Engineer: The binder, an antibody Fv, covers a surface of helices, loops and a short strand on a YgjP-like metallopeptidase domain-containing protein from Betaproteobacteria.

The target sequence is: MRQARQIFQQRLDHFAPLLGVQWKKLALSNAATRWGSARSDGSIRLNWRLLHFRMPVLDYVVAHELSHLRVMNHSAHFWAVVSSVVPDYPALRQQLKTETVPSWR

The starting binder is: VH: EVQLVESGGGLVQPGGSLRLSCAASGYTFSDYPIHWVRQAPGKGLEWIGGINIWIGFIIFSPKFKGRFTISADTSKNTAYLQMNSLRAEDTAVYYCARLSYGLSYDYWGQGTLVTVSS VL: DIQMTQSPSSLSASVGDRVTITCRASSSNPDDEVHWYQQKPGKAPKLLIYSTSRLQSGVPSRFSGSRSGTDFTLTISSLQPEDFATYYCQQAEYPSGTFTFGQGTKVEIK

Predicted starting complex, target first:
């Protein structure tokens, strides 16, 4: 998991200045029902399973959680913040929903 | 149609090296990790390691660290398993498999036999 | 630390029998998922059940998966001639990030 934390930290460090935020803690999560979470104190949790996705999906979740350091709900303002750094987030969000319950053939 | 095809198996002497290839088709190669799993004759499945091709995230079973390396070439849609310092106990059928985002192996190659013998 | 113990290591059964195979973890994590594979001699494994209880496309409905505590179970409700094979469970372990298979269960004709 050391490499996992380094990858997440690199992506957090990439997006944090673009969003004008500072995060303070990173923890890994094995939660079955969430890809990430953020607390107002700067604590970020990211699901370790994201390391098995293509980078745009991982980046979307990173940006999503960092945007919560500005907007704690999922209002239109929140999505405007997300779209400022991940303009194609609707497709990535959809892929995350469909790819975690895949249908083959 | 998603297909994975292993190649590069054969007979090799102890202490030798061998590179296995896993050619992928029918999907966007970089979108899903490729893992290597082996099976010694009459034995169960044993995980070796895998690569998330886009991110470059590589993981190994502690058992194989240092002797085996995993890589991928996106221009050829091919993942590789480089095996060094081979021993008789490395004799097995070697499979590559695609890792789904649910962390199951949804597609497998046919396997390639590696025999390590004097 | 999760270690997958699969039981039985082999069994003999007749066509029509109900067959149950168990995969047990040494520690409990309520968010863990287990996947099940079928392997016939000389063939690659085939995914049957993913995420503990979800049936892979094209797999007959006589196969099912469930969990009770640290026990993950594959059930074949009415064994068919084509079901004689070796079955494996698999998971991705957290926090190690390693992937682990059970040792396998061979289902043979009685």
């Amino acid at each position: 998991m050391r490499q996992a934390r380094q990858i997440f930290q690199q992506r957090l460090d990439h997006f944090a200045p673009l969003l004008g935020v500072q995060w303070k803690k990173l923890a890994l999560s094995n939660a079955a029902t969430r890809w990430g979470s953020a607390r107002s104190d700067g604590s970020i949790r990211l699901n370790w399973r994201l390391l098995h996705f293509r980078m745009p999906v991982l980046d979307y979740v990173v940006a999503h959680e960092l945007s919560h350091l500005r907007v704690m709900n999922h209002s239109a303002h929140f999505w405007a913040v997300v779209s400022s750094v991940v303009p194609d987030y609707p497709a990535l969000r959809q892929q995350l929903k469909t790819e975690t319950v895949p249908s083959w053939r | 149609e998603v297909q994975l095809v292993e190649s590069g198996g054969g007979l090799v002497q102890p202490g030798g090296s061998l590179r296995l290839s896993c050619a992928a088709s029918g999907y966007t190669f970089s979108d899903y990790p490729i893992h290597w799993v082996r099976q010694a004759p009459g034995k169960g499945l044993e995980w070796i390691g895998g690569i998330n091709i886009w991110i470059g995230f590589i993981i190994f079973s502690p058992k194989f660290k240092g002797r085996f390396t995993i890589s991928a070439d996106t221009s050829k849609n091919t993942a590789y398993l480089q095996m060094n310092s081979l021993r008789a106990e490395d004799t097995a059928v070697y499979y590559c498999a695609r890792l789904s985002y649910g962390l199951s192996y949804d597609y497998w190659g046919q396997g390639t036999l590696v025999t390590v013998s004097s | 630390d999760i270690q997958m113990t699969q039981s039985p290591s082999s069994l003999s059964a007749s066509v029509g029998d109900r067959v149950t195979i168990t995969c047990r973890a040494s520690s409990s994590n309520p968010d863990d998922e287990v996947h099940w594979y079928q392997q016939k001699p000389g063939k690659a494994p085939k995914l049957l059940i993913y995420s503990t209880s979800r049936l892979q496309s094209g797999v007959p409905s006589r196969f099912s998966g469930s969990r009770s505590g640290t026990d993950f179970t594959l059930t074949i409700s009415s064994l068919q001639p084509e079901d004689f094979a070796t079955y494996y469970c698999q998971q991705a372990e957290y926090p190690s990030g390693t992937f682990t298979f059970g040792q396998g269960t061979k289902v043979e004709i009685k």

Analyst: Every structure and effect here rests on computational prediction, not measurement. Numbering runs sequentially along each chain, and the template is the best design so far.

Engineer: The first round pairs heavy-chain Y32D and F57R. In CDR-H1, Y32 hydrogen-bonds to target E99; in CDR-H2, F57 lies against target Q3, I7 and L51. Claim: this variant binds better than the template. Agree?

Analyst: Disagree; it is predicted to bind far worse, with no reliable placement on the target. Aspartate might repel E99, and arginine might suit the largely nonpolar patch poorly, but their effects cannot be separated.

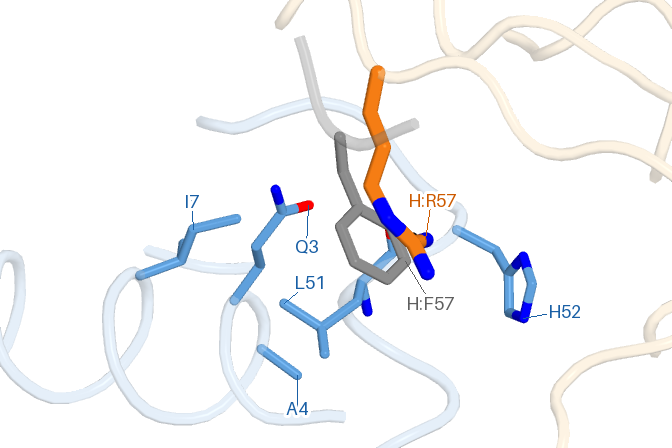
Heavy-chain F57R near target Q3, I7 and L51, with the old side chain gray, the new one orange and target residues blue. Here and below, any dashes link polar atoms that lie close in one sampled model; the text goes by what most predictions agree on, which may be fewer bonds.

Engineer: Heavy-chain G102S replaces a CDR-H3 glycine that has no consistent target contact. Is it expected to enhance or reduce affinity?

Analyst: To enhance it, so G102S enters the template. Serine only grazes target E99, and heavy-chain I55 loses contact with target L51. That hardly explains the gain; perhaps serine steadies the loop.

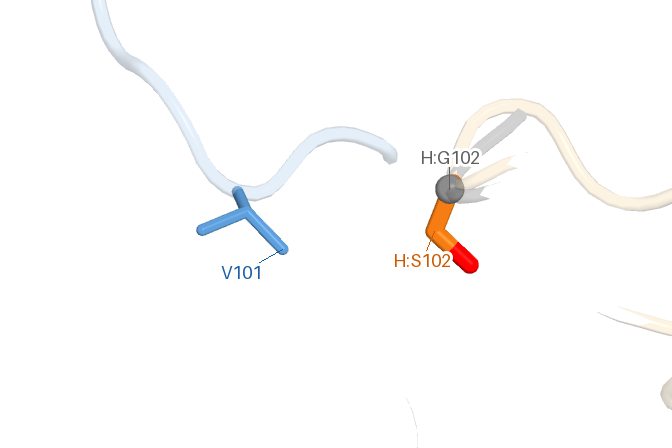
Heavy-chain G102S with target V101.

Engineer: Light-chain F99Y alters a CDR-L3 ring resting against target H52. Which way does affinity move?

Analyst: Sharply downward in the prediction, leaving no dependable bound arrangement. Tyrosine adds only a hydroxyl, suggesting this spot lacks room or a partner for a polar group.

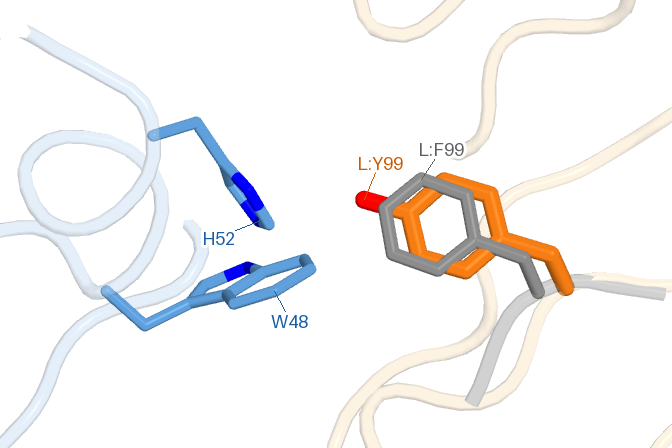
Light-chain F99Y with target W48 and H52.

Engineer: Heavy-chain I55F changes a CDR-H2 residue touching target I7 and M55. Where does it land relative to the template?

Analyst: Far below it, with no convincing complex predicted. Both side chains are hydrophobic, so shape is the likely problem: a rigid ring may not fit where isoleucine does.

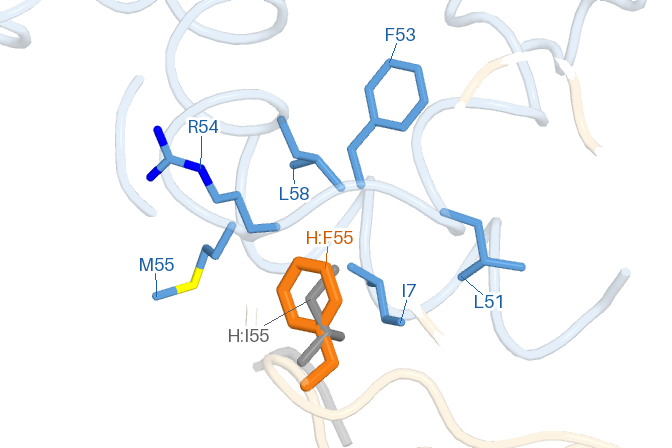
Heavy-chain I55F with target I7, L51 and M55.

Engineer: Next come heavy-chain N52L and light-chain A92P. In CDR-H2, N52 hydrogen-bonds to the backbone of target L51 and F53; in CDR-L3, A92 touches target W48. What happens to binding?

Analyst: Predicted binding becomes much weaker, and the docking is uncertain. Leucine cannot make those hydrogen bonds, and proline may distort its loop. Either could be responsible.

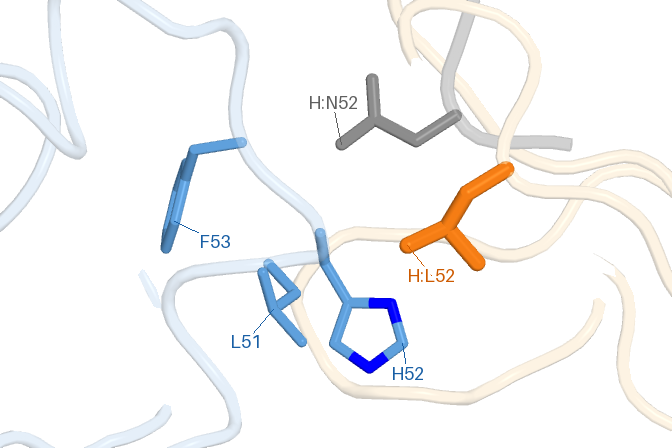
Heavy-chain N52L with target L51, H52 and F53.

Engineer: Heavy-chain F57Y changes the ring lying against target Q3, I7 and L51. What is the expected outcome?

Analyst: Probably improved binding, and F57Y joins the template. Tyrosine keeps the same partners, so the contacts leave the gain unexplained. Its hydroxyl may suit the polar edge near Q3 while the ring still covers the nonpolar residues.

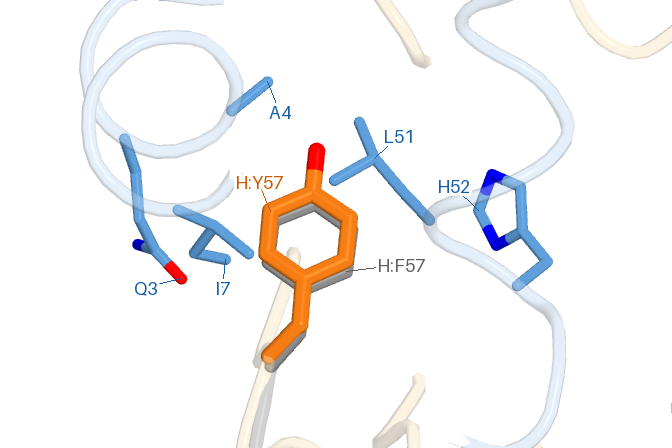
Heavy-chain F57Y with target Q3, I7 and L51.

Engineer: Light-chain E93D and G97F are both in CDR-L3. E93 brushes target W48, and G97 brushes target M1 and W48. Claim: the pair improves binding. Agree?

Analyst: Disagree; predicted binding is about equal, and the template stays. D93 remains marginal. F97 settles against target M1, A4, L28 and W48, but light-chain Y94 loses M1, so the new contacts may partly replace old ones.

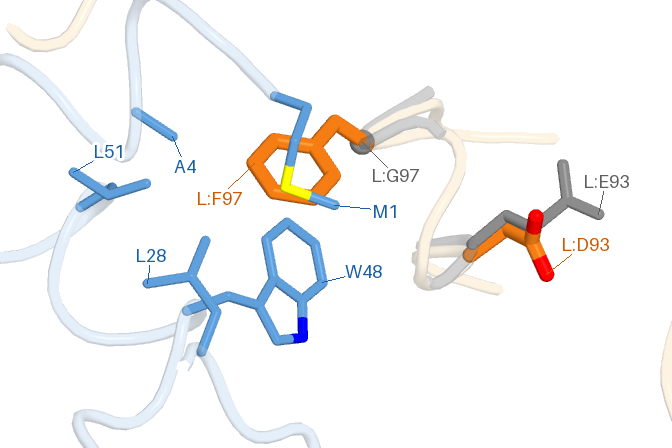
Light-chain G97F and E93D with target M1, A4, L28 and W48.

Engineer: Now take light-chain G97F alone, replacing that glycine's faint contact with target M1 and W48. Enhancing or reducing?

Analyst: Expected to be neither, so it is not adopted here. The ring makes the same contacts, and light-chain Y94 again loses target M1. E93D evidently made little difference, and extra hydrophobic contact does not guarantee a gain.

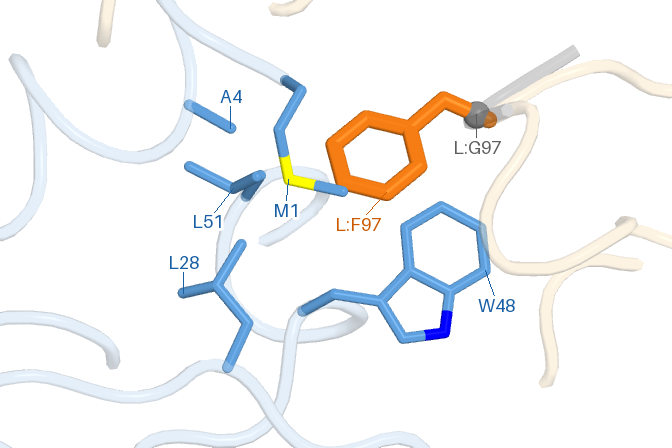
Light-chain G97F with target M1, A4, L28 and W48.

Engineer: Light-chain N29D and D31S lie in CDR-L1. N29 skims target N30, while D31 touches target N30, A31 and A32 and hydrogen-bonds to the A32 backbone. Which way does affinity go?

Analyst: Predicted affinity stays about level, and the template is unchanged. D29 hydrogen-bonds to target N30. S31 gives up target A31 but bonds to the backbone of N30 and A32, and its own backbone bonds to target R49. The substitutions might offset each other, or both matter little.

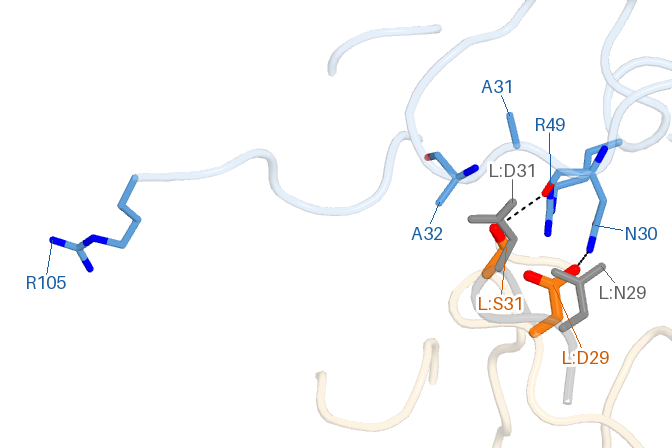
Light-chain N29D and D31S with target N30, A31, A32 and R49.

Engineer: Light-chain F99H puts histidine where phenylalanine meets target H52. Where does it land?

Analyst: Far below the template, without a credible predicted complex. Histidine is smaller than phenylalanine and tyrosine larger, but both are more polar, so the position probably needs a nonpolar ring.

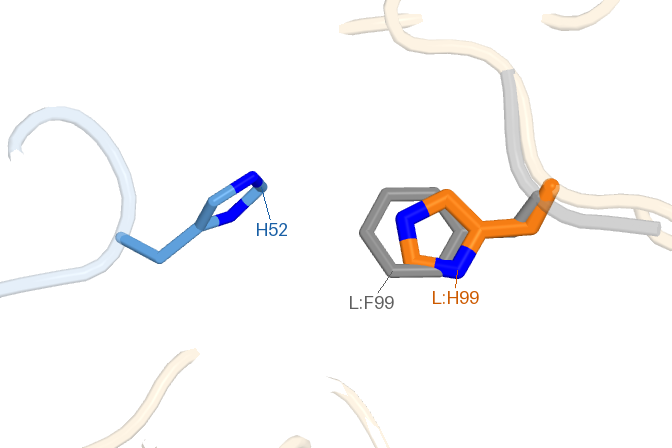
Light-chain F99H with target H52.

Engineer: Light-chain E33T replaces a CDR-L1 glutamate that hydrogen-bonds to target S103. What is the consequence?

Analyst: Modelled binding becomes weaker. Threonine makes no lasting target contact, probably because it is too short. Heavy-chain Y32 also loses its bond to target E99, and heavy-chain Y101 trades its bond to the target R54 backbone for one to Q95. Heavy-chain I55 regains target L51, so the interface seems to shift broadly.

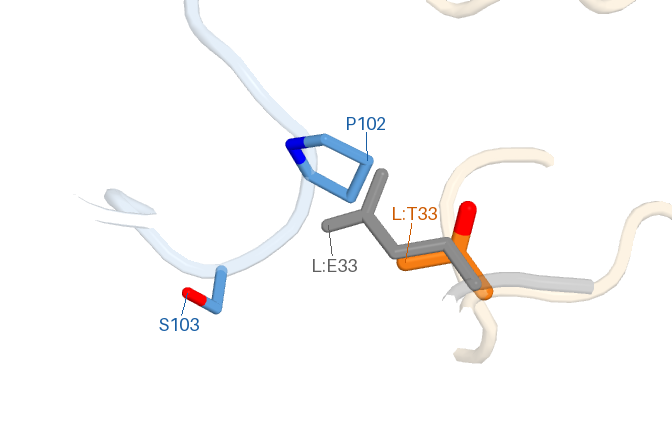
Light-chain E33T with target P102 and S103.

Engineer: Light-chain Y94H changes a CDR-L3 tyrosine touching target M1, N30 and W48. What outcome is expected?

Analyst: Probably diminished binding. Histidine keeps N30 and W48 but loses M1, and light-chain A92 loses target W48. Heavy-chain Y101 and I55 switch contacts as in the previous round. The smaller ring may support this side of the interface less well.

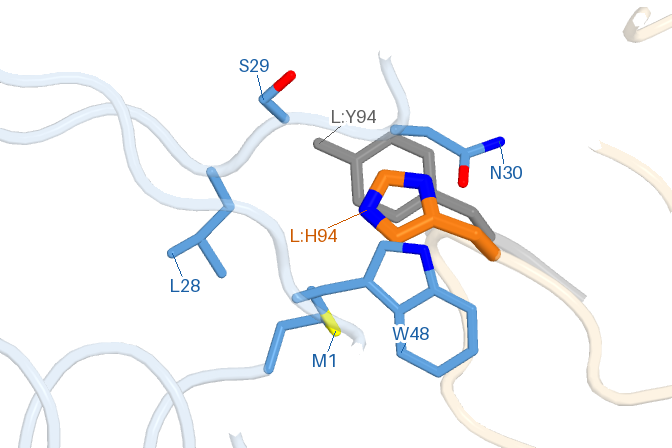
Light-chain Y94H with target M1, N30 and W48.

Engineer: Light-chain F99Y returns, again at the ring against target H52, now with heavy-chain F57Y in the template. Claim: it improves binding. Agree?

Analyst: Disagree; predicted binding is again far worse, with no trustworthy placement. The improvement elsewhere does not rescue it, which supports a local intolerance of the hydroxyl.

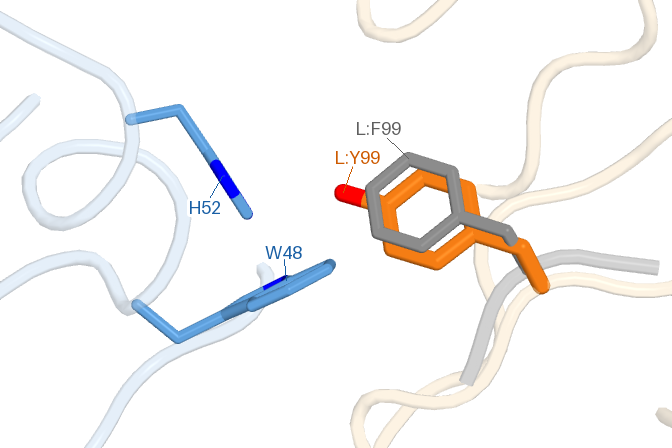
Light-chain F99Y with target W48 and H52.

Engineer: Heavy-chain L99Y replaces a CDR-H3 leucine that also touches target H52. Enhancing or reducing?

Analyst: Expected to be strongly reducing, and no well-defined complex emerges. Heavy-chain P33 and L103 and light-chain F99 already surround that histidine, so a larger, more polar residue probably does not fit.

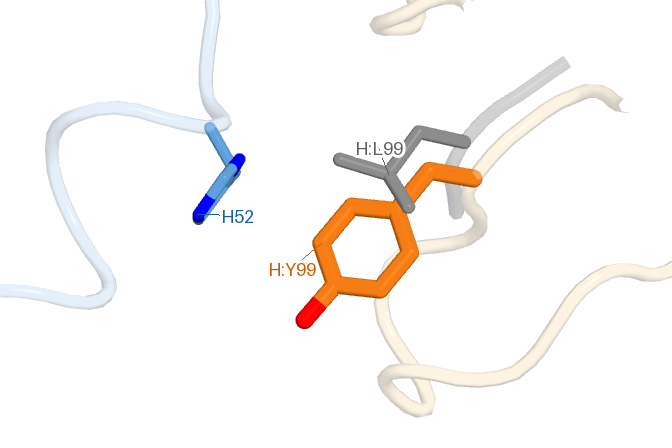
Heavy-chain L99Y with target H52.

Engineer: This round combines light-chain N29D and G97F. N29 lightly touches target N30, and G97 lightly touches target M1 and W48. Which way does affinity move?

Analyst: Upward in the prediction, and both enter the template. D29 hydrogen-bonds to target N30, as light-chain D32 now does too. F97 meets target M1, A4 and W48, light-chain Y94 loses M1, and heavy-chain Y32 adds close contact with target E99. G97F alone was neutral, and N29D never appears alone, so the gain could come from N29D or from the combination.

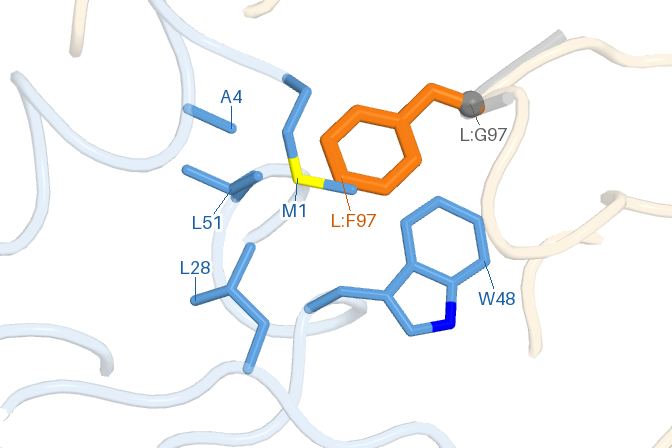
Light-chain G97F with target M1, A4 and W48.

Engineer: Consider heavy-chain I55W with light-chain Y94T. I55 touches target I7 and M55; Y94 touches target L28, N30 and W48 and hydrogen-bonds to the L28 backbone. Where does the variant land?

Analyst: Far below the template, with no reliable binding mode predicted. Either substitution could be responsible: tryptophan is bulkier than the phenylalanine already disfavored at heavy-chain 55, and threonine removes the ring and reach of light-chain Y94.

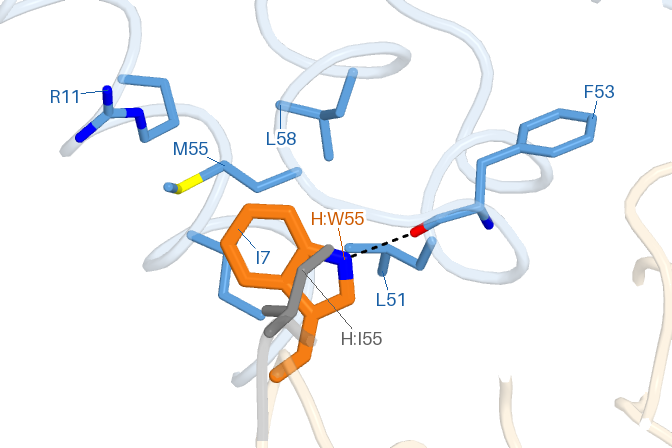
Heavy-chain I55W with target I7, L51 and M55.

Engineer: Heavy-chain Y101F alters a CDR-H3 tyrosine that touches target F53, Q95 and E99 and hydrogen-bonds to the R54 backbone. What does that do to binding?

Analyst: It is predicted to weaken. Phenylalanine keeps F53 and E99 but loses Q95 and the hydrogen bond, while heavy-chain Y32 loses its hold on target E99. The hydroxyl probably anchors the ring and helps position its neighbor.

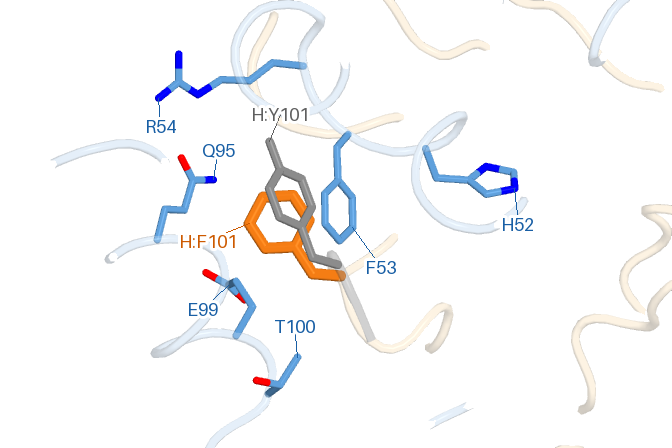
Heavy-chain Y101F with target F53, R54, Q95 and E99.

Engineer: Which design is best overall?

Analyst: The one carrying heavy-chain F57Y and G102S with light-chain N29D and G97F. It is predicted to bind far better than the starting design, with a confidently modelled interface.

Its sequence is: VH: EVQLVESGGGLVQPGGSLRLSCAASGYTFSDYPIHWVRQAPGKGLEWIGGINIWIGYIIFSPKFKGRFTISADTSKNTAYLQMNSLRAEDTAVYYCARLSYSLSYDYWGQGTLVTVSS VL: DIQMTQSPSSLSASVGDRVTITCRASSSDPDDEVHWYQQKPGKAPKLLIYSTSRLQSGVPSRFSGSRSGTDFTLTISSLQPEDFATYYCQQAEYPSFTFTFGQGTKVEIK

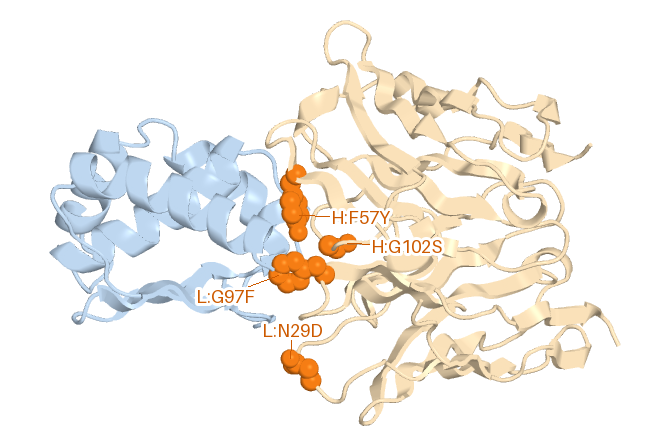
The final complex, with the target pale blue, the binder pale orange and side chains that differ from the start as orange spheres.

Engineer: What does this target want from a binder?

Analyst: The predictions favor a snug, nonpolar surround for target H52, including leucine at heavy-chain 99 and phenylalanine at light-chain 99. Beside target I7, they favor isoleucine at heavy-chain 55 and tyrosine at 57. Near target W48, tyrosine suits light-chain 94, while phenylalanine at light-chain 97 shows a gain only alongside aspartate at light-chain 29, which bonds to target N30.

They also favor polar groups that reach a partner: heavy-chain Y101 to the target R54 backbone, and light-chain E33 to target S103. Heavy-chain N52, bonded to the target backbone, and Y32, bonded to target E99, look worth keeping, though neither was changed alone. Serine is preferred over glycine at heavy-chain 102.

They disfavor polar rings at light-chain 99, bulky aromatics at heavy-chain 55 and 99, shorter side chains at light-chain 33 and 94, and losing the hydroxyl of heavy-chain Y101.